# Nanobody mutants against a Bacteroides cofactor biosynthesis protein

The target is a dinitrogenase iron-molybdenum cofactor biosynthesis domain-containing protein from unclassified Bacteroides.

Target sequence: MKKIAIPMANRDVCDHFEEFQYFLIYDFENPACIREVIKYPPYPEIEKIPAWLIDNGVTDIIARGIDYHLVKKLNHSKIHVFVGAKKKNPEFLVMDFLNKNLETDEQMCY

Starting nanobody, numbered sequentially: DVQLQASGGGSVQAGGSLRLSCVASQNILIFEIIGWYRQVPGSQRERVALISGDVMIYAGSVEGRFTISRDNAKNSIYLQMNNLKPEDSAVYYCRAVRKEEYWGQGTQVTVSS

The predicted pose of the binder on its target:
Amino acid sequence: MKKIAIPMANRDVCDHFEEFQYFLIYDFENPACIREVIKYPPYPEIEKIPAWLIDNGVTDIIARGIDYHLVKKLNHSKIHVFVGAKKKNPEFLVMDFLNKNLETDEQMCY
Amino acid sequence: DVQLQASGGGSVQAGGSLRLSCVASQNILIFEIIGWYRQVPGSQRERVALISGDVMIYAGSVEGRFTISRDNAKNSIYLQMNNLKPEDSAVYYCRAVRKEEYWGQGTQVTVSS
Repeated sequence: MKKIAIPMANRDVCDHFEEFQYFLIYDFENPACIREVIKYPPYPEIEKIPAWLIDNGVTDIIARGIDYHLVKKLNHSKIHVFVGAKKKNPEFLVMDFLNKNLETDEQMCY
Repeated sequence: DVQLQASGGGSVQAGGSLRLSCVASQNILIFEIIGWYRQVPGSQRERVALISGDVMIYAGSVEGRFTISRDNAKNSIYLQMNNLKPEDSAVYYCRAVRKEEYWGQGTQVTVSS
């Protein structure tokens, strides 16, 4: 069962993961009828975010720019990270993922 | 150009039901995403329910209470709203996106306690 998290700031997908203000979490319990919820991490510390994502059952992240070491930490926790997504509204990114058309760009990993 | 005409709003008491309609001036199958957003005065529009292909996306706050559907022969989408709550009060807009986005003019939903 997949749950996709997308880091958000000012109602846009973050240009850089660490700039998040909240996450949109898409729950695929019913893949024909997806639930979108807003979740706010209780702490601002980026090093606590992988554990928080695990606690929320997140399996995948769609991100734009993201730190290389953070990606490795997330992968170690069994969270897959799609790096370098296009700057689109999150519902389009989710549909790109579902249609196996989600574009990524490894150059946006720093 | 695409025009969207939203209708079906009104006033109901909490626990009531309403059905919104949105008629497109063109075949709705051409849109990548089509669906409903809502806006409370002083806030930005928020997603309510969307259709893309055979997949629906619902805001968690309406899941299980609202149902989006479409009738391709009538170039229409609908939002069946059951068990309405005062926090569902808003102007509801339909939206359709292919390369460009198109918005309806909105229809007011008011739910009194």

All structures and binding outcomes here are computed predictions, not measurements.

## M56K and V97H

Together, M56K in CDR2 and V97H in CDR3 are predicted to strengthen binding. Lys56 keeps methionine's backbone hydrogen bonds to target Ala32 and Ile34, and His97 rests on target Phe92 as valine did. Binder Arg45 loses a backbone hydrogen bond to target Arg11. These contacts do not explain the gain or single out either swap. Both enter the baseline.

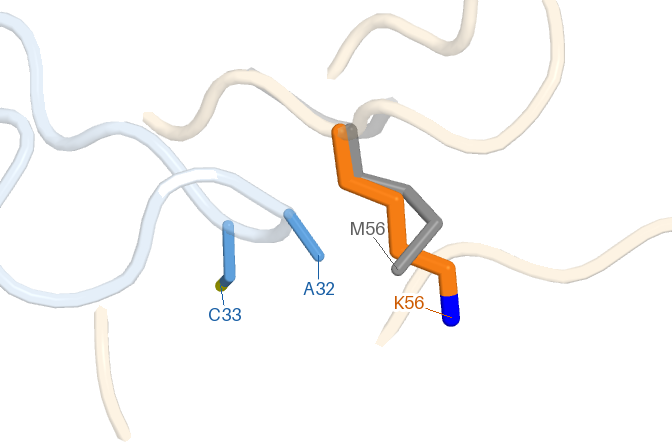
M56K beside target Ala32 and Cys33, with the old side chain gray, the new one orange and target residues blue. Only one of the repeated predictions is pictured each time, with dashes for its possible hydrogen bonds; the text counts only contacts that most of the models share.

## D54R and Y58R

With D54R and Y58R in CDR2, predicted affinity holds about level. Position 54 still only grazes target Ala32. Arg58 keeps tyrosine's packing against target Cys33 and its backbone bonds to target Ile34 and Glu36, so an aromatic ring appears dispensable in this pairing. The baseline stays.

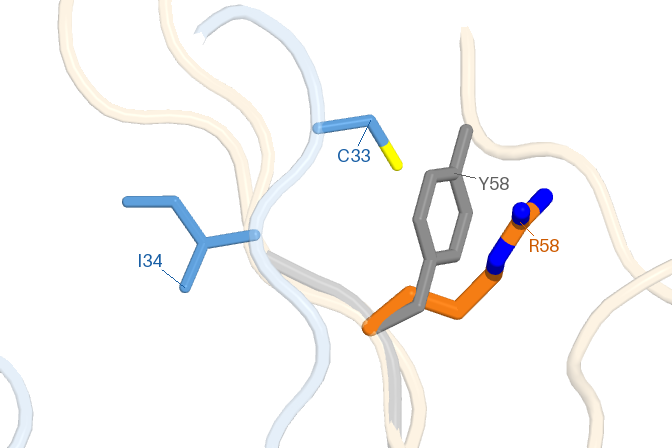
Y58R near target Cys33 and Ile34.

## R95S

R95S in CDR3 leaves predicted binding essentially unchanged. Serine gives up arginine's salt bridge to target Glu91, while binder Glu63 gains one to target Arg35. Either the new bridge compensates or the old one contributes little. The baseline keeps Arg95.

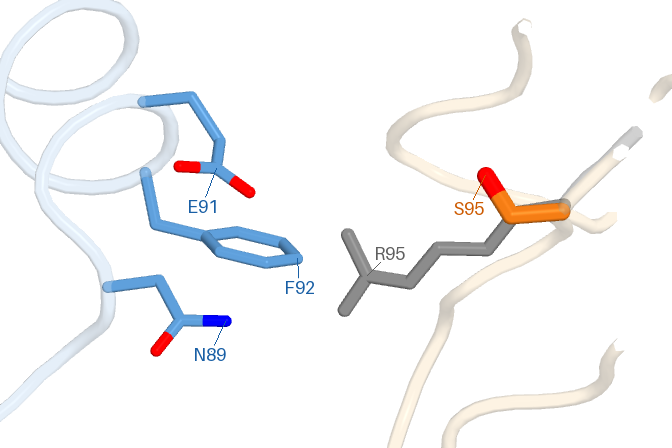
R95S with target Asn89, Glu91 and Phe92.

## S52K

Predicted affinity falls sharply with S52K in CDR2. Like serine, lysine lies against Met95 on the target helix. A charged group is probably a poor match for this nonpolar neighbor, since burying it costs favorable contact with water.

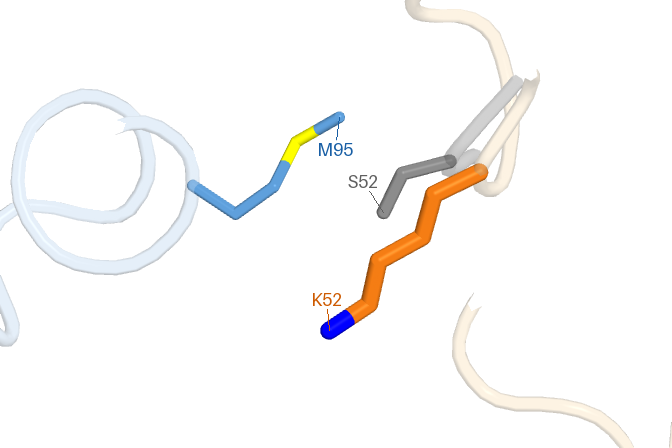
S52K next to target Met95.

## D54G and Y58G

The D54G and Y58G mutant is far inferior by the score. Gly54 loses the faint touch on target Ala32. Gly58 retains the backbone bonds but has no side chain to cover target Cys33. Lost packing and a more flexible CDR2 may both contribute.

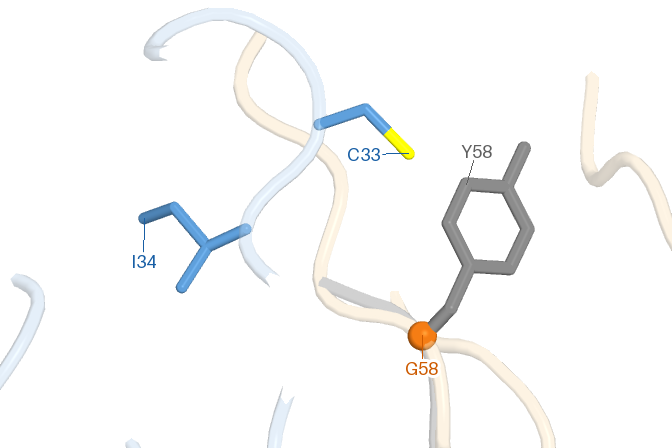
Y58G near target Cys33 and Ile34.

## V55M

V55M in CDR2 is predicted to weaken binding greatly. Methionine meets the same target residues as valine: Ile34 on the strand, and Met95 and Leu98 on the helix. The chemistry stays hydrophobic, so shape is the likely problem, with compact valine fitting better between strand and helix.

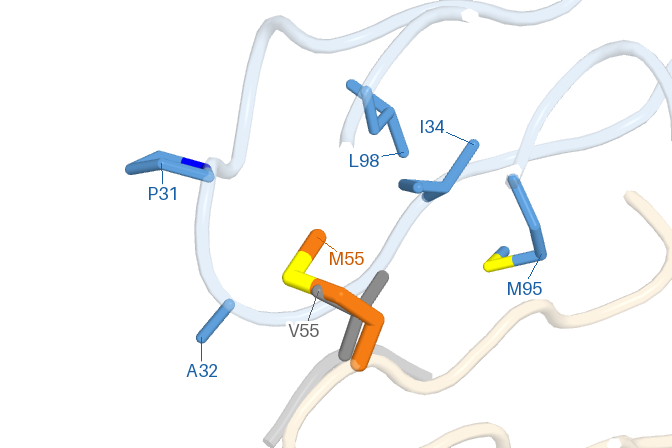
V55M among target Pro31, Ala32, Ile34, Met95 and Leu98.

## V55L and K56F

Combining V55L with K56F lowers predicted affinity steeply. The mutant cannot be placed reliably on the target, so the fate of Val55's packing and Lys56's backbone bonds is unknown. Crowding at 55 would agree with the methionine result, but Phe56 may share the blame.

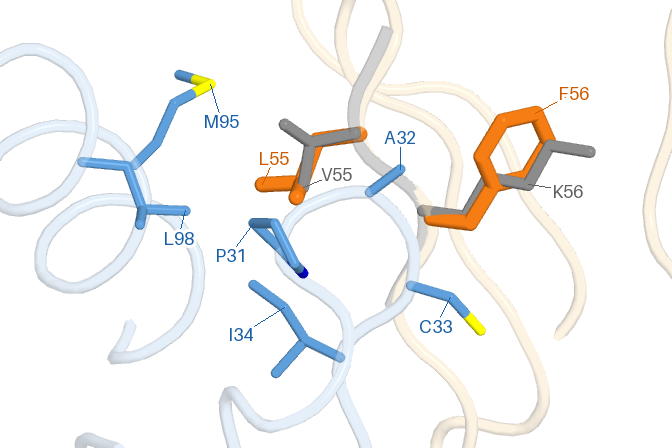
V55L and K56F with target Pro31, Ala32, Cys33, Ile34, Met95 and Leu98.

## I33A and V55F

The mutant carrying I33A in CDR1 and V55F is inferior by the score. Binder Ile33 spans target Glu91, Phe92 and Met95, whereas alanine reaches only Phe92. Phe55 adds target Pro31 to valine's partners, and binder Tyr37 loses its hydrogen bond to target Glu91. Too little bulk at 33, too much at 55, or both could be responsible.

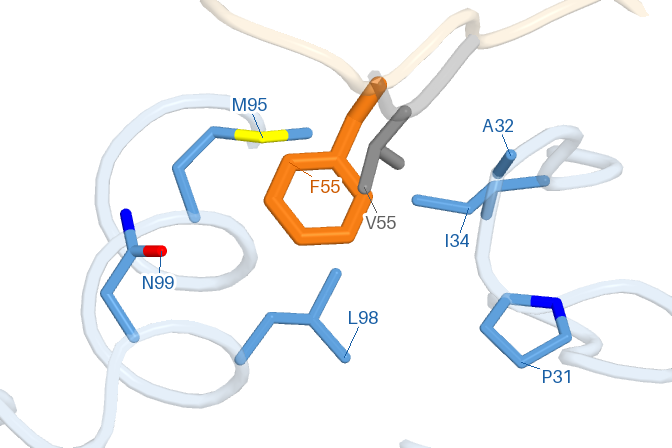
V55F among target Pro31, Ala32, Ile34, Met95, Leu98 and Asn99.

## I33E and K56R

Predicted binding weakens markedly with I33E and K56R. Arg56 preserves the backbone bonds. Binder Glu33, however, loses target Met95 and brings a negative charge close to target Glu91, which no longer contacts binder Tyr37 or Leu50. Repulsion is a plausible cause, although the swaps are not separated.

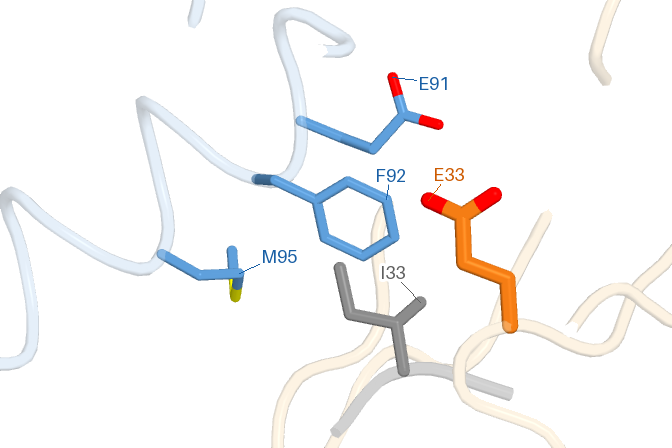
I33E facing target Glu91, Phe92 and Met95.

## I57M

I57M in CDR2 brings a large drop in predicted affinity. Isoleucine sits against target Tyr26 and Ile34, and methionine keeps both while reaching target Glu91, Val94 and Met95. The wider reach does not pay, perhaps because the longer chain crowds the helix or loses isoleucine's strong preference for a strand backbone.

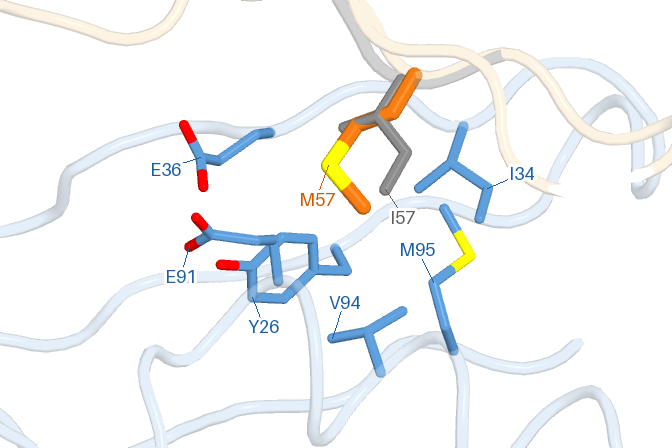
I57M among target Tyr26, Ile34, Glu36, Glu91, Val94 and Met95.

## E32D and L50T

E32D in CDR1 and L50T in CDR2 are jointly predicted to weaken binding. Asp32 stays on target Phe92 and avoids glutamate's close approach to the like-charged target Asp96. Thr50 loses leucine's contact with target Glu91, and binder Ile57 parts from target Tyr26. The lost packing may outweigh any electrostatic relief.

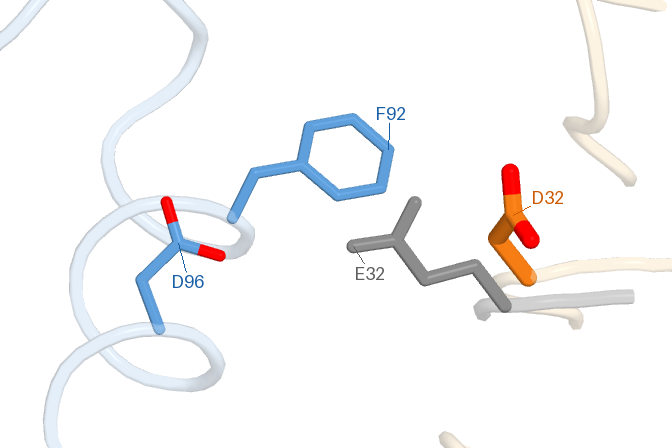
E32D near target Phe92 and Asp96.

## I33H and R95V

By the score, the I33H and R95V mutant is far inferior. Its position on the target is too uncertain to read contacts from. Both original side chains met target Glu91, through packing and a salt bridge respectively. Serine was tolerated at binder position 95, which casts suspicion on His33 without clearing Val95.

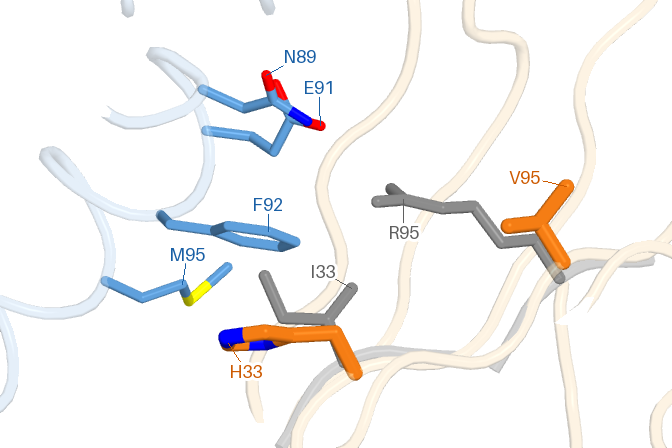
I33H and R95V with target Asn89, Glu91, Phe92 and Met95.

## I33L and I34T

Predicted affinity rises with I33L and I34T in CDR1. Leu33 holds target Glu91 and Phe92 but releases Met95, and binder Tyr37 loses its hydrogen bond to target Glu91. Binder position 34 makes no lasting target contact before or after. The contacts leave the gain unexplained, though a subtle change in loop shape is possible. Both swaps join the baseline.

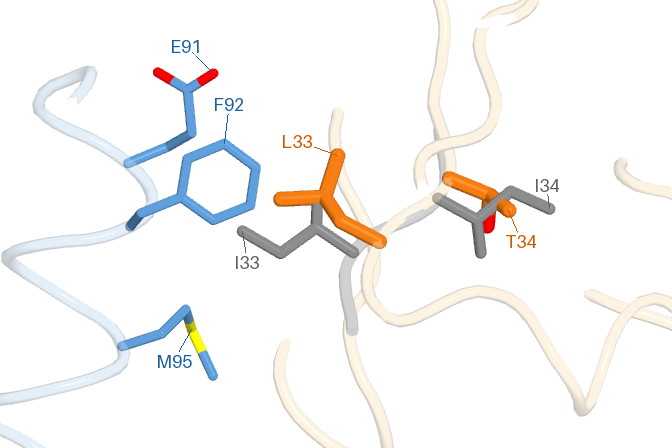
I33L and I34T with target Glu91, Phe92 and Met95.

## Y58G

On its own, Y58G is predicted to weaken binding. The backbone bonds to target Ile34 and Glu36 survive, but tyrosine's packing against target Cys33 goes. Binder Lys56 now touches that cysteine, apparently without making up the loss. The drop is milder than with D54G included, though the baseline has since changed.

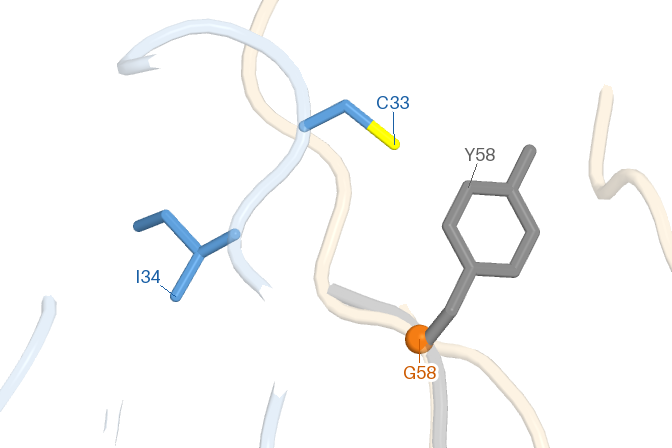
Y58G beside target Cys33 and Ile34.

## E32M and Y58K

E32M with Y58K sends predicted affinity far down. Binder position 32 has no stable target contact as either residue, and Lys58 keeps all of tyrosine's partners. Binder Tyr37 even regains its bond to target Glu91. The contacts do not account for the loss, and charge at 58 is a doubtful explanation because arginine was tolerated alongside D54R.

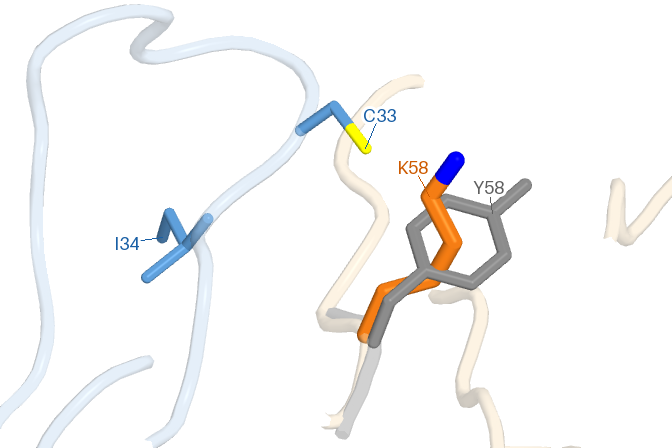
Y58K near target Cys33 and Ile34.

## D54A

D54A makes little difference to predicted binding. Alanine, like aspartate, just brushes target Ala32, suggesting that this side chain lies at the rim of the interface. Asp54 stays in the baseline.

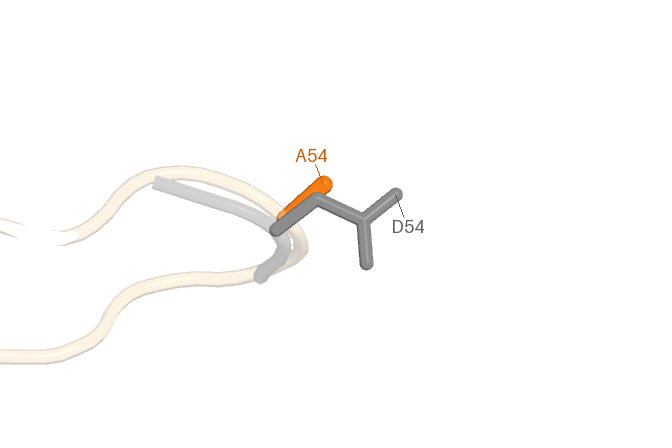
D54A, with no target residue near enough to be drawn.

## S52I

S52I is predicted to strengthen binding. Serine touched only target Met95, while isoleucine also reaches Leu98. Nearby, binder Glu32 picks up target Met95 as Val55 releases it. Target Glu91 regains its hydrogen bond to binder Tyr37 and packs against Arg47 in place of Leu50. A branched, nonpolar side chain likely suits this greasy helix face better than serine or lysine. Ile52 enters the baseline.

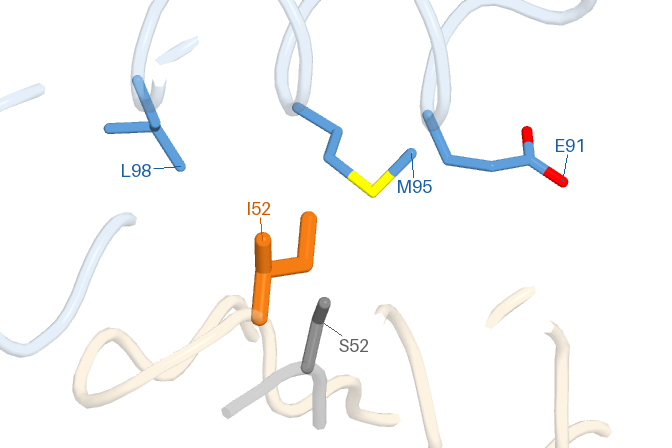
S52I with target Glu91, Met95 and Leu98.

## I52V and V55L

Predicted affinity falls steeply with I52V and V55L. Val52 keeps target Met95 but no longer reaches Leu98, and Leu55 meets target Ile34 and Leu98 as valine did. Shifting bulk from 52 to 55 seems to spoil the fit, though neither swap is tested alone.

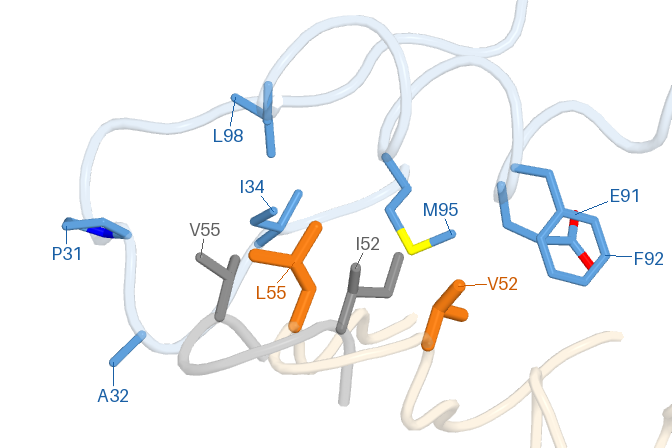
V55L and I52V among target Pro31, Ala32, Ile34, Glu91, Phe92, Met95 and Leu98.

## The final design

The best design carries I33L, I34T, S52I, M56K and V97H. Its interface is modeled confidently, and it is far superior to the start by the score.

Final sequence: DVQLQASGGGSVQAGGSLRLSCVASQNILIFELTGWYRQVPGSQRERVALIIGDVKIYAGSVEGRFTISRDNAKNSIYLQMNNLKPEDSAVYYCRAHRKEEYWGQGTQVTVSS

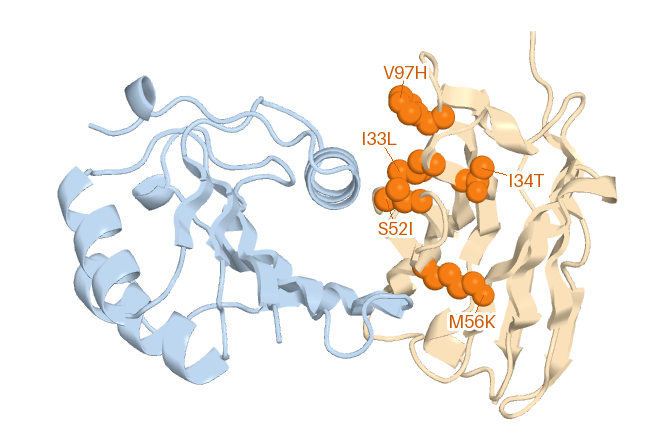
The final complex, with the target pale blue, the binder pale orange and side chains that differ from the start as orange spheres.

## What this target wants

The predictions favor a binder that pairs with the target's strand while covering the neighboring helix. Binder positions 56, 58 and 60 make backbone hydrogen bonds along target Ala32, Ile34 and Glu36. Tyr58 adds packing against target Cys33, where glycine is disfavored.

The hydrophobic contacts call for aliphatic side chains of the right shape: Ile52 on target Met95 and Leu98, Val55 between target Ile34 and Leu98, and Ile57 on target Tyr26 and Ile34. Binder Leu33 and His97 cover target Phe92, though each arrived with a second swap.

Target Glu91 is met by binder Tyr37, Arg47 and Arg95, with Arg47 also bridging to target Glu36. Serine can replace Arg95 with little predicted effect, as alanine can replace binder Asp54.

On the binder, the predictions argue against lysine at 52, methionine at 57 and larger side chains at 55. Alanine, glutamate and histidine at 33 also look unfavorable, though only paired swaps support this. Throughout, a close fit appears to matter more than extra contacts.